# Reading an antibody interface on a putative GTP cyclohydrolase

The target is a putative GTP cyclohydrolase 1 type 2 from Chloroflexota, or possibly one domain of it: MQNFTDVKLEIFVPQDHALTIRDELAKIGVGVIGNYDHCVALTQVTGYFRPTEGANPFEGKVGEISVVIEYKLEVNCKRELVNEALKTIRKFHPYEEPLINIFPLVNHLFEK

The starting binder is an antibody Fv: VH: QVQLQESGPGLVKPSETLSLTCTVSGFISEWQFFHWVRQAPGKGLEWLGVIDLDGSTDYNTPFTSRLTISVDTSKNQFSLKLSSVTAADTAVYYCARDTHLALAHWGQGTLVTVSS VL: EIVLTQSPDFQSVTPKEKVTITCRASQSVGTYLHWYQQKPDQSPKLLIKHASTLESGIPSRFSGSGSGTDFTLTINSLEAEDAATYYCQQARSIPHTFGQGTKLEIK

Backbone model:
């Protein structure tokens, strides 16, 4: 049984869109830690992917390995906000199939 | 793949309510939003508002008191109602679907004339 | 409200010439800026999304550039079929807004 109240969202996104997504998530209450909002971590990464037939990629060519510089945006999110957060991220994300990972957090089991 | 078709009366009397329907065929996902845009004869494009599949809306500021956008998910239809129309509301009305905020799919548009 | 100002309002152009249309935003829109082509009595057609990404099916002679407040649509080697009105549109902030349009005609 998974008992959690919060998740970490991990979003892979081009730089020009990352801070916009942070700001839109903040409007719905995502990224709050205590008395601080807009709380995100942003890490530059090198992304690799190969578009296959049927894809309409934002970048890259069908059949070729693409190499892009993008950013990993990490943000804490209350469980009840996850669906609204996913909707917001996809709205402002330029990719056809954005990579969004959702990790349950167990911090509450060790905090008082 | 996705097709949008506007329908409704082409003639509306002043002070009455303009009512249009956009019927969407093809695949619809929860990540897409539906917009209304109009164009007065000889003029530019004017954004009116947007709705998603859960019924959440945003309207252009001048229209907040007169404009209602609604959705009927069982029929894949989005509706526009604009109350208290005047001659200034004469325009071609388009519905459009965004994907990631870009309006990639547009209906053919329907001319609505406001005249006595 | 974010105002988009296009330049020029009108341009008469010769086929095979390079055409440049600019769009300036009153405040930053990041790369949430799109370009549309509209021919008489037709719906707008998306050309460029997110400032620089060519929409599927659009000829490669079209390109876009810019971020923040200054954006450019370029047509390299104009063709007769490119005679149309071109609009920029920002989608960063509600209300979404369009530029006033740029009309291209063939000489």
């Amino acid at each position: 049984m998974q008992n959690f109240t919060d998740v970490k969202l991990e979003i892979f996104v081009p730089q020009d869109h990352a801070l916009t997504i942070r700001d839109e998530l903040a409007k719905i209450g995502v990224g709050v830690i205590g008395n601080y909002d807009h709380c995100v971590a942003l890490t530059q990464v090198t992304g690799y992917f190969r578009p296959t037939e049927g894809a309409n990629p934002f970048e890259g060519k069908v059949g070729e390995i693409s190499v892009v510089i993008e950013y990993k945006l990490e943000v804490n999110c209350k469980r009840e906000l996850v669906n609204e957060a996913l909707k917001t991220i996809r709205k402002f994300h330029p990719y056809e199939e954005p990579l969004i990972n959702i990790f349950p957090l167990v911090n509450h089991l060790f905090e008082k | 793949q996705v097709q949008l078709q506007e329908s409704g009366p082409g003639l509306v009397k002043p002070s009455e309510t303009l009512s249009l329907t956009c019927t969407v065929s093809g695949f619809i996902s929860e990540w897409q939003f539906f917009h209304w845009v109009r164009q007065a004869p000889g003029k530019g494009l004017e954004w009116l508002g947007v709705i998603d599949l859960d019924g959440s809306t945003d309207y252009n500021t001048p229209f907040t008191s007169r404009l209602t956008i609604s959705v009927d998910t069982s029929k894949n239809q989005f509706s526009l109602k604009l109350s208290s129309v005047t001659a200034a509301d004469t325009a071609v009305y388009y519905c459009a679907r965004d994907t990631h905020l870009a309006l990639a799919h547009w209906g053919q548009g329907t001319l609505v004339t406001v005249s006595s | 409200e974010i105002v988009l100002t296009q330049s020029p309002d009108f341009q008469s152009v010769t086929p095979k010439e390079k055409v440049t249309i600019t769009c300036r935003a009153s405040q930053s829109v990041g790369t949430y800026l799109h370009w549309y082509q509209q021919k008489p009595d037709q719906s707008p057609k998306l050309l460029i999304k997110h400032a620089s990404t060519l929409e599927s099916g659009i000829p490669s002679r079209f390109s876009g550039s810019g971020s923040g407040t200054d954006f450019t649509l370029t047509i390299n080697s104009l063709e007769a079929e490119d005679a149309a009105t071109y609009y920029c549109q920002q989608a960063r902030s509600i209300p979404h807004t369009f530029g006033q349009g740029t009309k291209l005609e063939i000489k």

The site includes helical residues (T20, E24, K27, K87 and R90 to F92), loop residues (D16, H17, N56 to E59 and H93 to P98) and the strand residue I100. K87, R90 and K91 form a basic patch, while F58, F92 and P94 offer nonpolar surface.

Binder residues carry H: for the heavy chain or L: for the light chain, and target residues have no prefix. Numbering is sequential along each chain and follows no antibody scheme. All structures and binding effects here are predictions from modelled interfaces, not measurements.

## Round 1: H:H100N/L:T53K

Would H:H100N/L:T53K hurt the binder's grip on the target? No, it is predicted to improve it.

In CDR-L2, L:K53 keeps the threonine's contact with F58 and adds a salt bridge to E59. In CDR-H3, H:N100 retains the histidine's hydrogen bonds to the H93 and Y95 backbone, but loses the one to R90 and the packing against Y95. The new charge pair plausibly helps, although neither mutation is tested alone. Both enter the parent sequence, the best design so far, on which the next round builds.

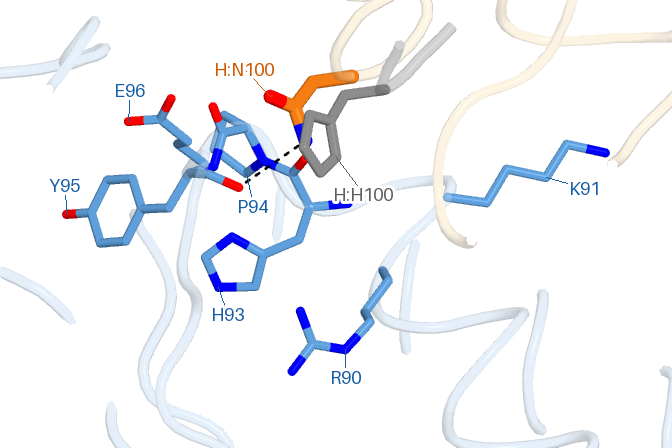
H:H100N is shown beside R90, K91 and H93 to E96, with the old side chain gray, the new one orange and target residues blue. Here and below, any dashes link polar atoms that lie close in one sampled model; the text counts only contacts that most of the models share.

## Round 2: H:S56D

What is the expected binding outcome of H:S56D? Probably improved binding.

The CDR-H2 serine only grazes K87, whereas aspartate forms a salt bridge with it, joining H:D52 and H:D54 opposite the basic patch. Better charge matching is a likely reason, but the pose also shifts. H:W31 trades K87 for P98 and I100, H:F33 gains R90, and H:N100 leaves H93. H:S56D is carried forward.

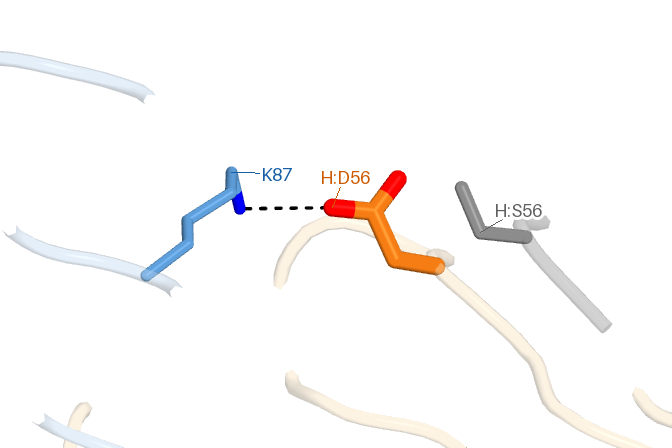
H:S56D is shown with target K87.

## Round 3: L:T31N/L:K53W

Is L:T31N/L:K53W neutral as far as binding goes? No, it is predicted to be detrimental.

L:N31 in CDR-L1 stays against D16 and adds a hydrogen bond to it. L:W53 still lies against F58 but cannot make the salt bridge to E59. The pose moves too, taking H:W31 off P98 and I100. These losses may outweigh the new hydrogen bond, and the parent sequence stands.

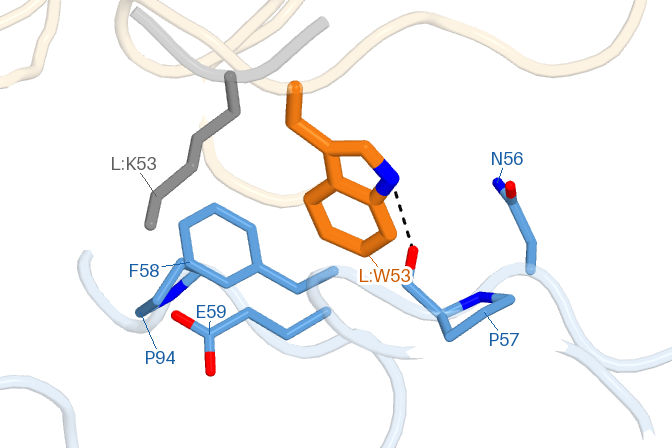
L:K53W is shown with target N56 to E59 and P94.

## Round 4: H:N100M

Is the H:N100M variant going to bind the target worse? Yes, far worse, according to the prediction.

In the parent's current pose, H:N100 hydrogen-bonds to the backbone of N56 and P94 and rests on F58. Methionine instead lies along P94, Y95 and E96, while H:F33 and H:D54 lose contacts with R90. Exposed backbone groups here seem to need a polar partner, which methionine cannot supply. Asparagine stays.

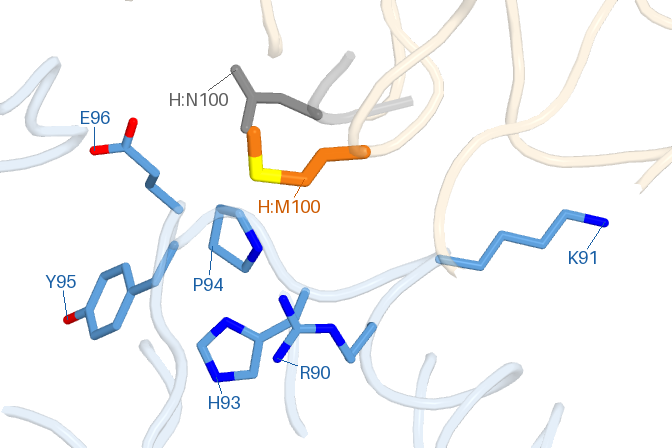
H:N100M is shown near R90, K91 and H93 to E96, with the old binder laid onto the new pose.

## Round 5: H:T99Y/H:L101M

Before H:T99Y/H:L101M goes on an order sheet, does it hurt binding? Yes, predicted binding suffers.

H:L101 fits against K91, F92, H93 and P94, and methionine keeps only K91. At H:99, tyrosine exchanges the threonine's contact with N56 for packing and a backbone hydrogen bond at E96. Branched leucine may suit this surface better than flexible methionine, but with two mutations and a shifted pose the cause is uncertain. Neither is kept.

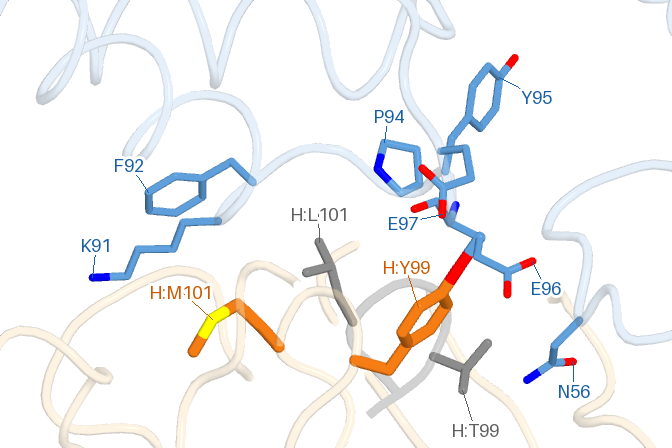
H:T99Y/H:L101M is shown with target N56, K91, F92 and P94 to E97.

## Round 6: L:Y32G

Would L:Y32G loosen the binder's grip? Yes, it is expected to weaken binding greatly.

This CDR-L1 tyrosine nestles against H17, T20 and F92 and hydrogen-bonds to the F92 backbone. Glycine has no side chain to do either job, and it may also make the loop more flexible. The variant cannot be placed reliably on the target, so its contacts are unknown. Tyrosine remains.

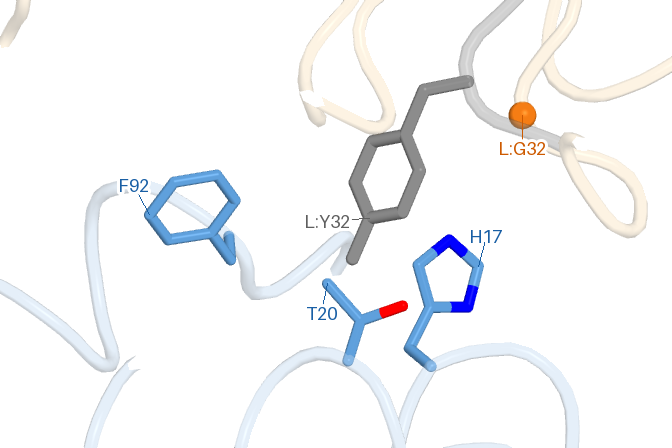
L:Y32G is shown with target H17, T20 and F92.

## Round 7: H:T99F

What should H:T99F be expected to do to binding? Probably diminish it.

Like tyrosine in round 5, phenylalanine leaves N56 for E96. Again the pose shifts, H:W31 loses P98 and I100, and H:F33 loses R90. Seeing this with a single mutation suggests that a bulky ring at H:99 is enough to unsettle the heavy chain's fit. The parent sequence keeps threonine.

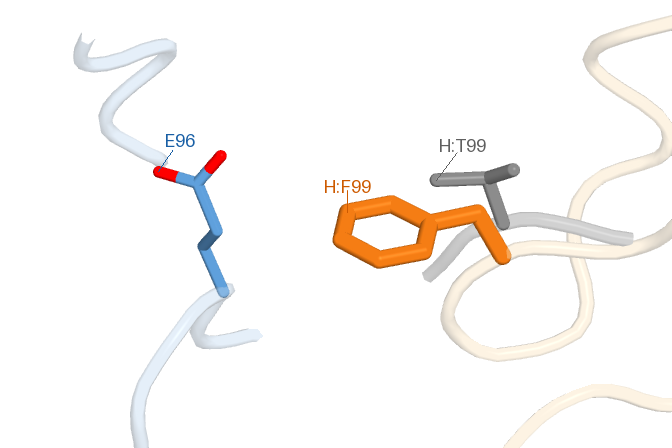
H:T99F is shown with target E96, the old binder overlaid on the new pose.

## Round 8: L:R92N

Is L:R92N a neutral change for binding? No, it is computed to be highly detrimental.

The CDR-L3 arginine lies against T20 and forms a salt bridge with E24. Short, uncharged asparagine loses both and merely brushes F92. Any relief from removing a positive charge near K27 appears too small to compensate, and the mutation is dropped.

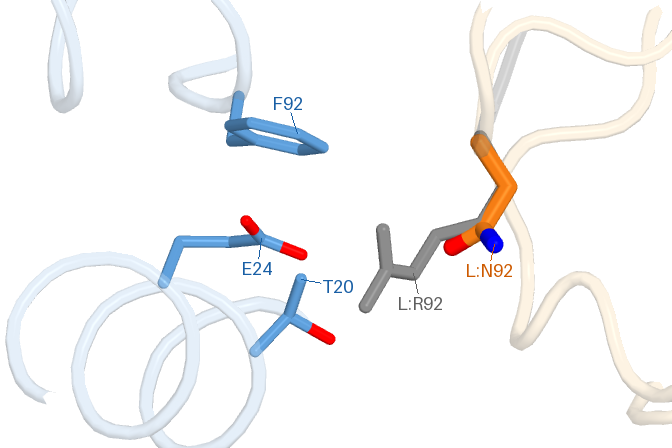
L:R92N is shown with target T20, E24 and F92.

## Round 9: H:W31Y/L:Y32F

Will H:W31Y/L:Y32F bind the target worse? Yes, much worse in the model.

L:F32 preserves the ring contacts with H17, T20 and F92, but lacks the hydroxyl that bonds to the F92 backbone. In CDR-H1, the smaller H:Y31 holds R90 while losing P98 and I100, and the pose shifts. Either loss could matter, and this round alone cannot separate them. Both mutations are set aside.

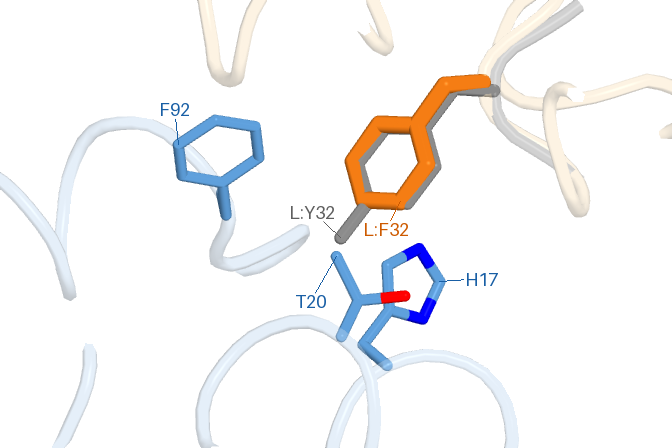
L:Y32F is shown with target H17, T20 and F92.

## Round 10: L:T31Y/L:K49L

Would ordering L:T31Y/L:K49L mean giving up some binding? Yes, binding is predicted to suffer.

L:Y31 touches D16 as threonine does, gaining no new partner for its bulk. The framework residue L:K49 hydrogen-bonds to the P57 backbone, whereas leucine only skims F58. Losing that bond is a plausible cost, though the tyrosine may also contribute. The parent sequence is unchanged.

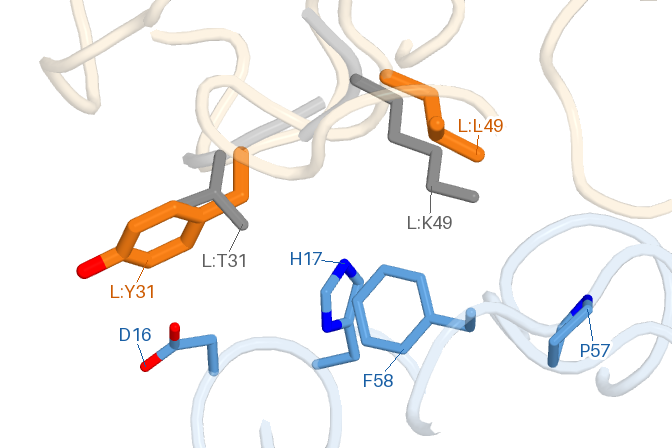
L:T31Y/L:K49L is shown with target D16, H17, P57 and F58.

## Round 11: L:A91N

Would L:A91N hurt the binder's hold on the target? No, the modelled hold improves.

Alanine at this CDR-L3 position has no consistent target contact, and asparagine scarcely reaches F92. Elsewhere, H:W31 loses I100 and L:K49 loses its bond to P57, so that bond appears dispensable here. The contacts do not explain the gain. L:A91N joins the parent sequence.

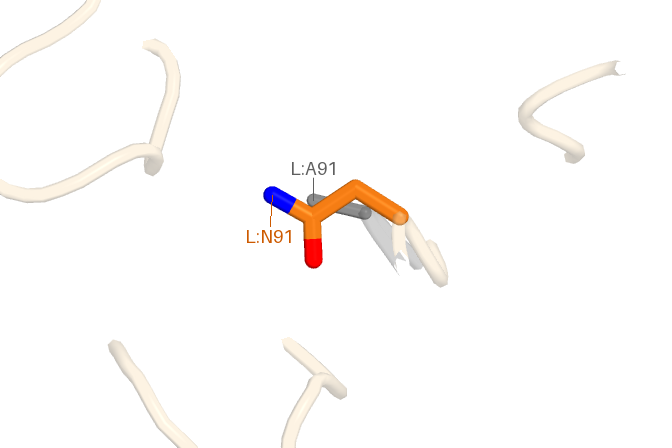
L:A91N is shown with no target residue close enough to be drawn.

## Round 12: H:E30Y

What is the expected outcome of H:E30Y? Probably unchanged binding.

Glutamate makes only glancing contact with R90, and tyrosine does the same with K87. This CDR-H1 position seems too peripheral for the exchange of a charge for a ring to matter much. The parent sequence retains glutamate.

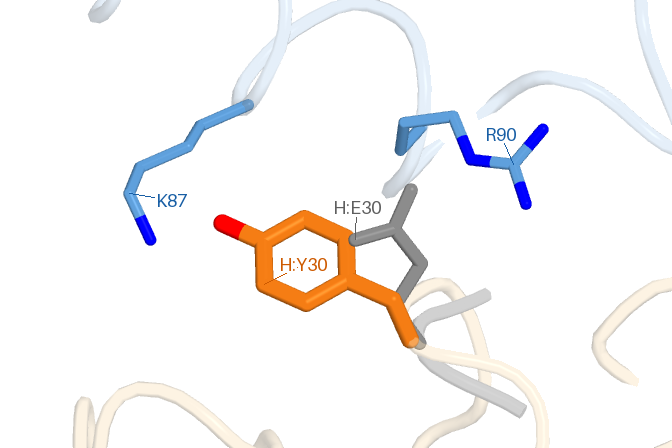
H:E30Y is shown with target K87 and R90.

## Round 13: L:H50V

Is L:H50V neutral for binding? No, it carries a large predicted penalty.

The CDR-L2 histidine hydrogen-bonds to H17 and sits against H17, F58 and P94, linking three target loops. Valine keeps only F58, and H:N100 also loses its contacts with F58 and P94. A small aliphatic group apparently cannot replace a ring that offers both reach and polarity. Histidine stays.

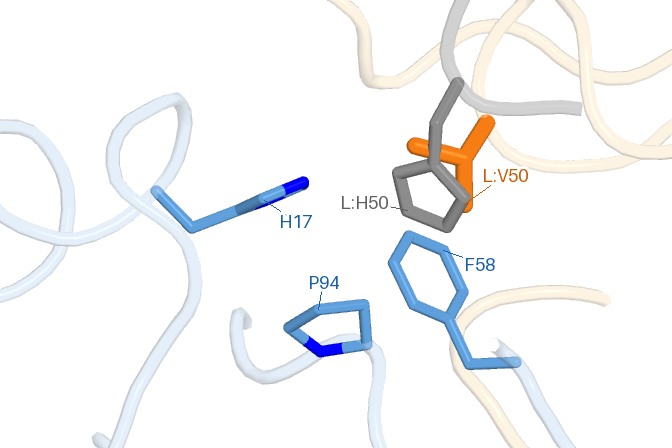
L:H50V is shown with target H17, F58 and P94.

## Round 14: H:E30N/H:W31Y

Is H:E30N/H:W31Y going to bind worse? No, it is predicted to bind about equally.

H:N30 remains at the fringe of R90, and H:Y31 covers R90 and P98 just as tryptophan now does. Either ring seems adequate. That points toward L:Y32F as the main liability in round 9, although the parent sequence has changed since then. With no gain, the pair is not adopted.

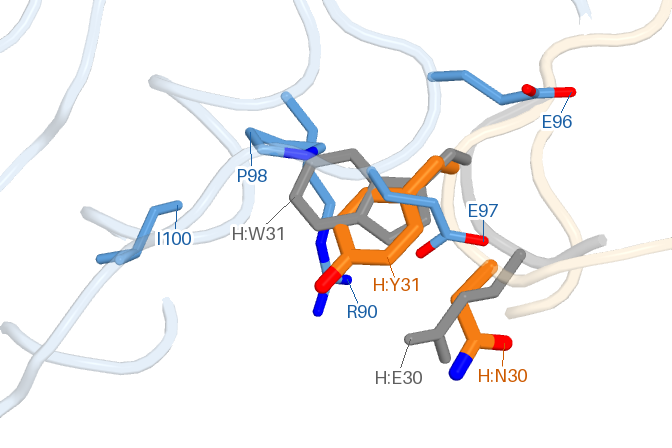
H:E30N/H:W31Y is shown with target R90, E96 to P98 and I100.

## Round 15: L:Y32Q/L:R92K

Before L:Y32Q/L:R92K is ordered, should a loss of binding be expected? Yes, a severe one.

The model finds no dependable arrangement for this complex, so only chemistry can guide the explanation. Glutamine lacks the ring that L:Y32 sets against H17, T20 and F92. Lysine keeps the charge of L:R92 but may meet E24 less well. Their separate effects are unknown, and neither is carried forward.

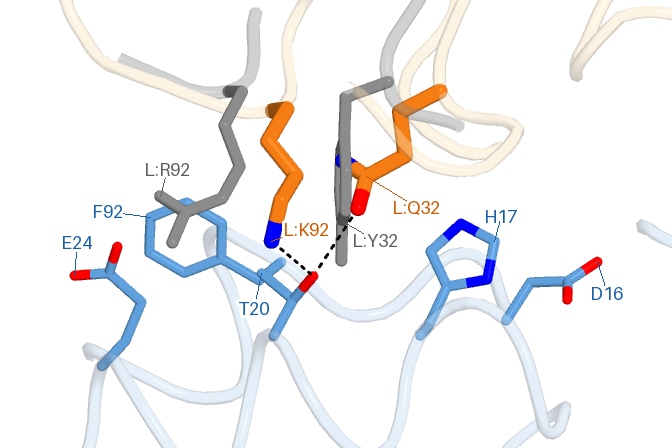
L:Y32Q/L:R92K is shown with target D16, H17, T20, E24 and F92.

## Round 16: H:W31Y/H:N100H

Would H:W31Y/H:N100H weaken the grip? No, predicted binding holds steady.

H:Y31 keeps R90 and exchanges P98 for E97. H:H100 bonds to the backbone of N56 and F58, in place of N56 and P94, and lies against N56, P57, F58 and P94. Unlike methionine, histidine can apparently fill asparagine's hydrogen-bonding role. This hints, without proving it, that L:T53K matters more in round 1. The parent sequence stands.

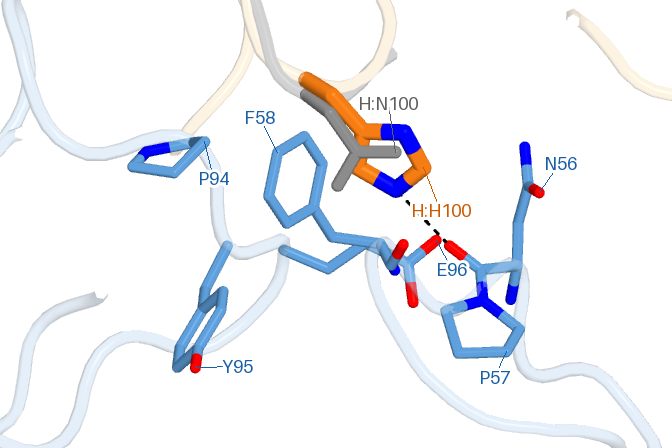
H:N100H is shown with target N56 to F58 and P94 to E96.

## Round 17: H:D58N/H:L101T

What binding outcome is expected for H:D58N/H:L101T? Probably diminished binding.

Neutralizing H:D58 in CDR-H2 reduces its salt bridge with K91 to a faint touch. The shorter H:T101 keeps F92 but loses K91, H93 and P94. Both mutations thus retreat from K91, and either could account for the decline. Neither is kept.

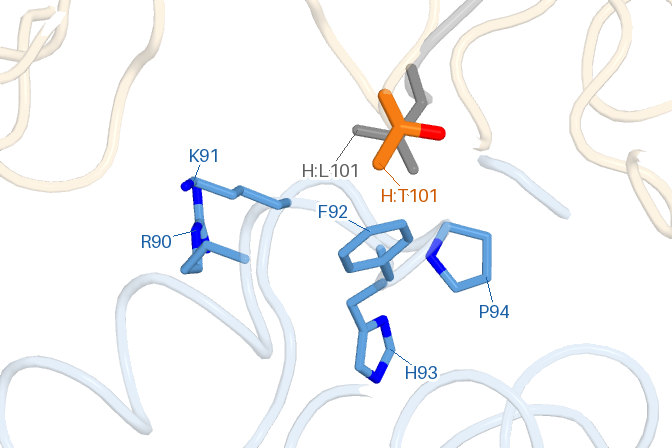
H:L101T is shown with target R90 to P94.

## The design with H:S56D/H:H100N/L:T53K/L:A91N

The best design overall combines rounds 1, 2 and 11. It has a confidently modelled interface and is predicted to bind far better than the start.

Its sequence is: VH: QVQLQESGPGLVKPSETLSLTCTVSGFISEWQFFHWVRQAPGKGLEWLGVIDLDGDTDYNTPFTSRLTISVDTSKNQFSLKLSSVTAADTAVYYCARDTNLALAHWGQGTLVTVSS VL: EIVLTQSPDFQSVTPKEKVTITCRASQSVGTYLHWYQQKPDQSPKLLIKHASKLESGIPSRFSGSGSGTDFTLTINSLEAEDAATYYCQQNRSIPHTFGQGTKLEIK

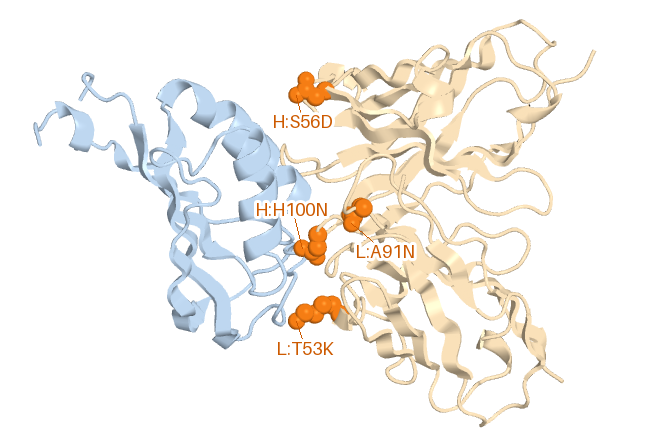
The whole complex is shown with the target pale blue, the binder pale orange and the side chains that differ from the start as orange spheres.

## What this target wants from a binder

The predictions favor matched charges: H:D52, H:D54 and H:D56 around K87, H:D58 at K91, L:K53 at E59 and L:R92 at E24. They also favor rings that both pack and hydrogen-bond, namely L:Y32 against H17, T20 and F92, and L:H50 among H17, F58 and P94.

In CDR-H3, they prefer a small residue such as threonine at H:99, a backbone-bonding asparagine or histidine at H:100, and leucine at H:101. Tryptophan or tyrosine can serve at H:31, H:30 appears tolerant, and asparagine is favored at L:91 for reasons the contacts leave open.

The predictions argue against aromatic bulk at H:99, methionine at H:100, removing the paired charges, and stripping L:Y32 or L:H50 of their rings or hydrogen-bonding groups.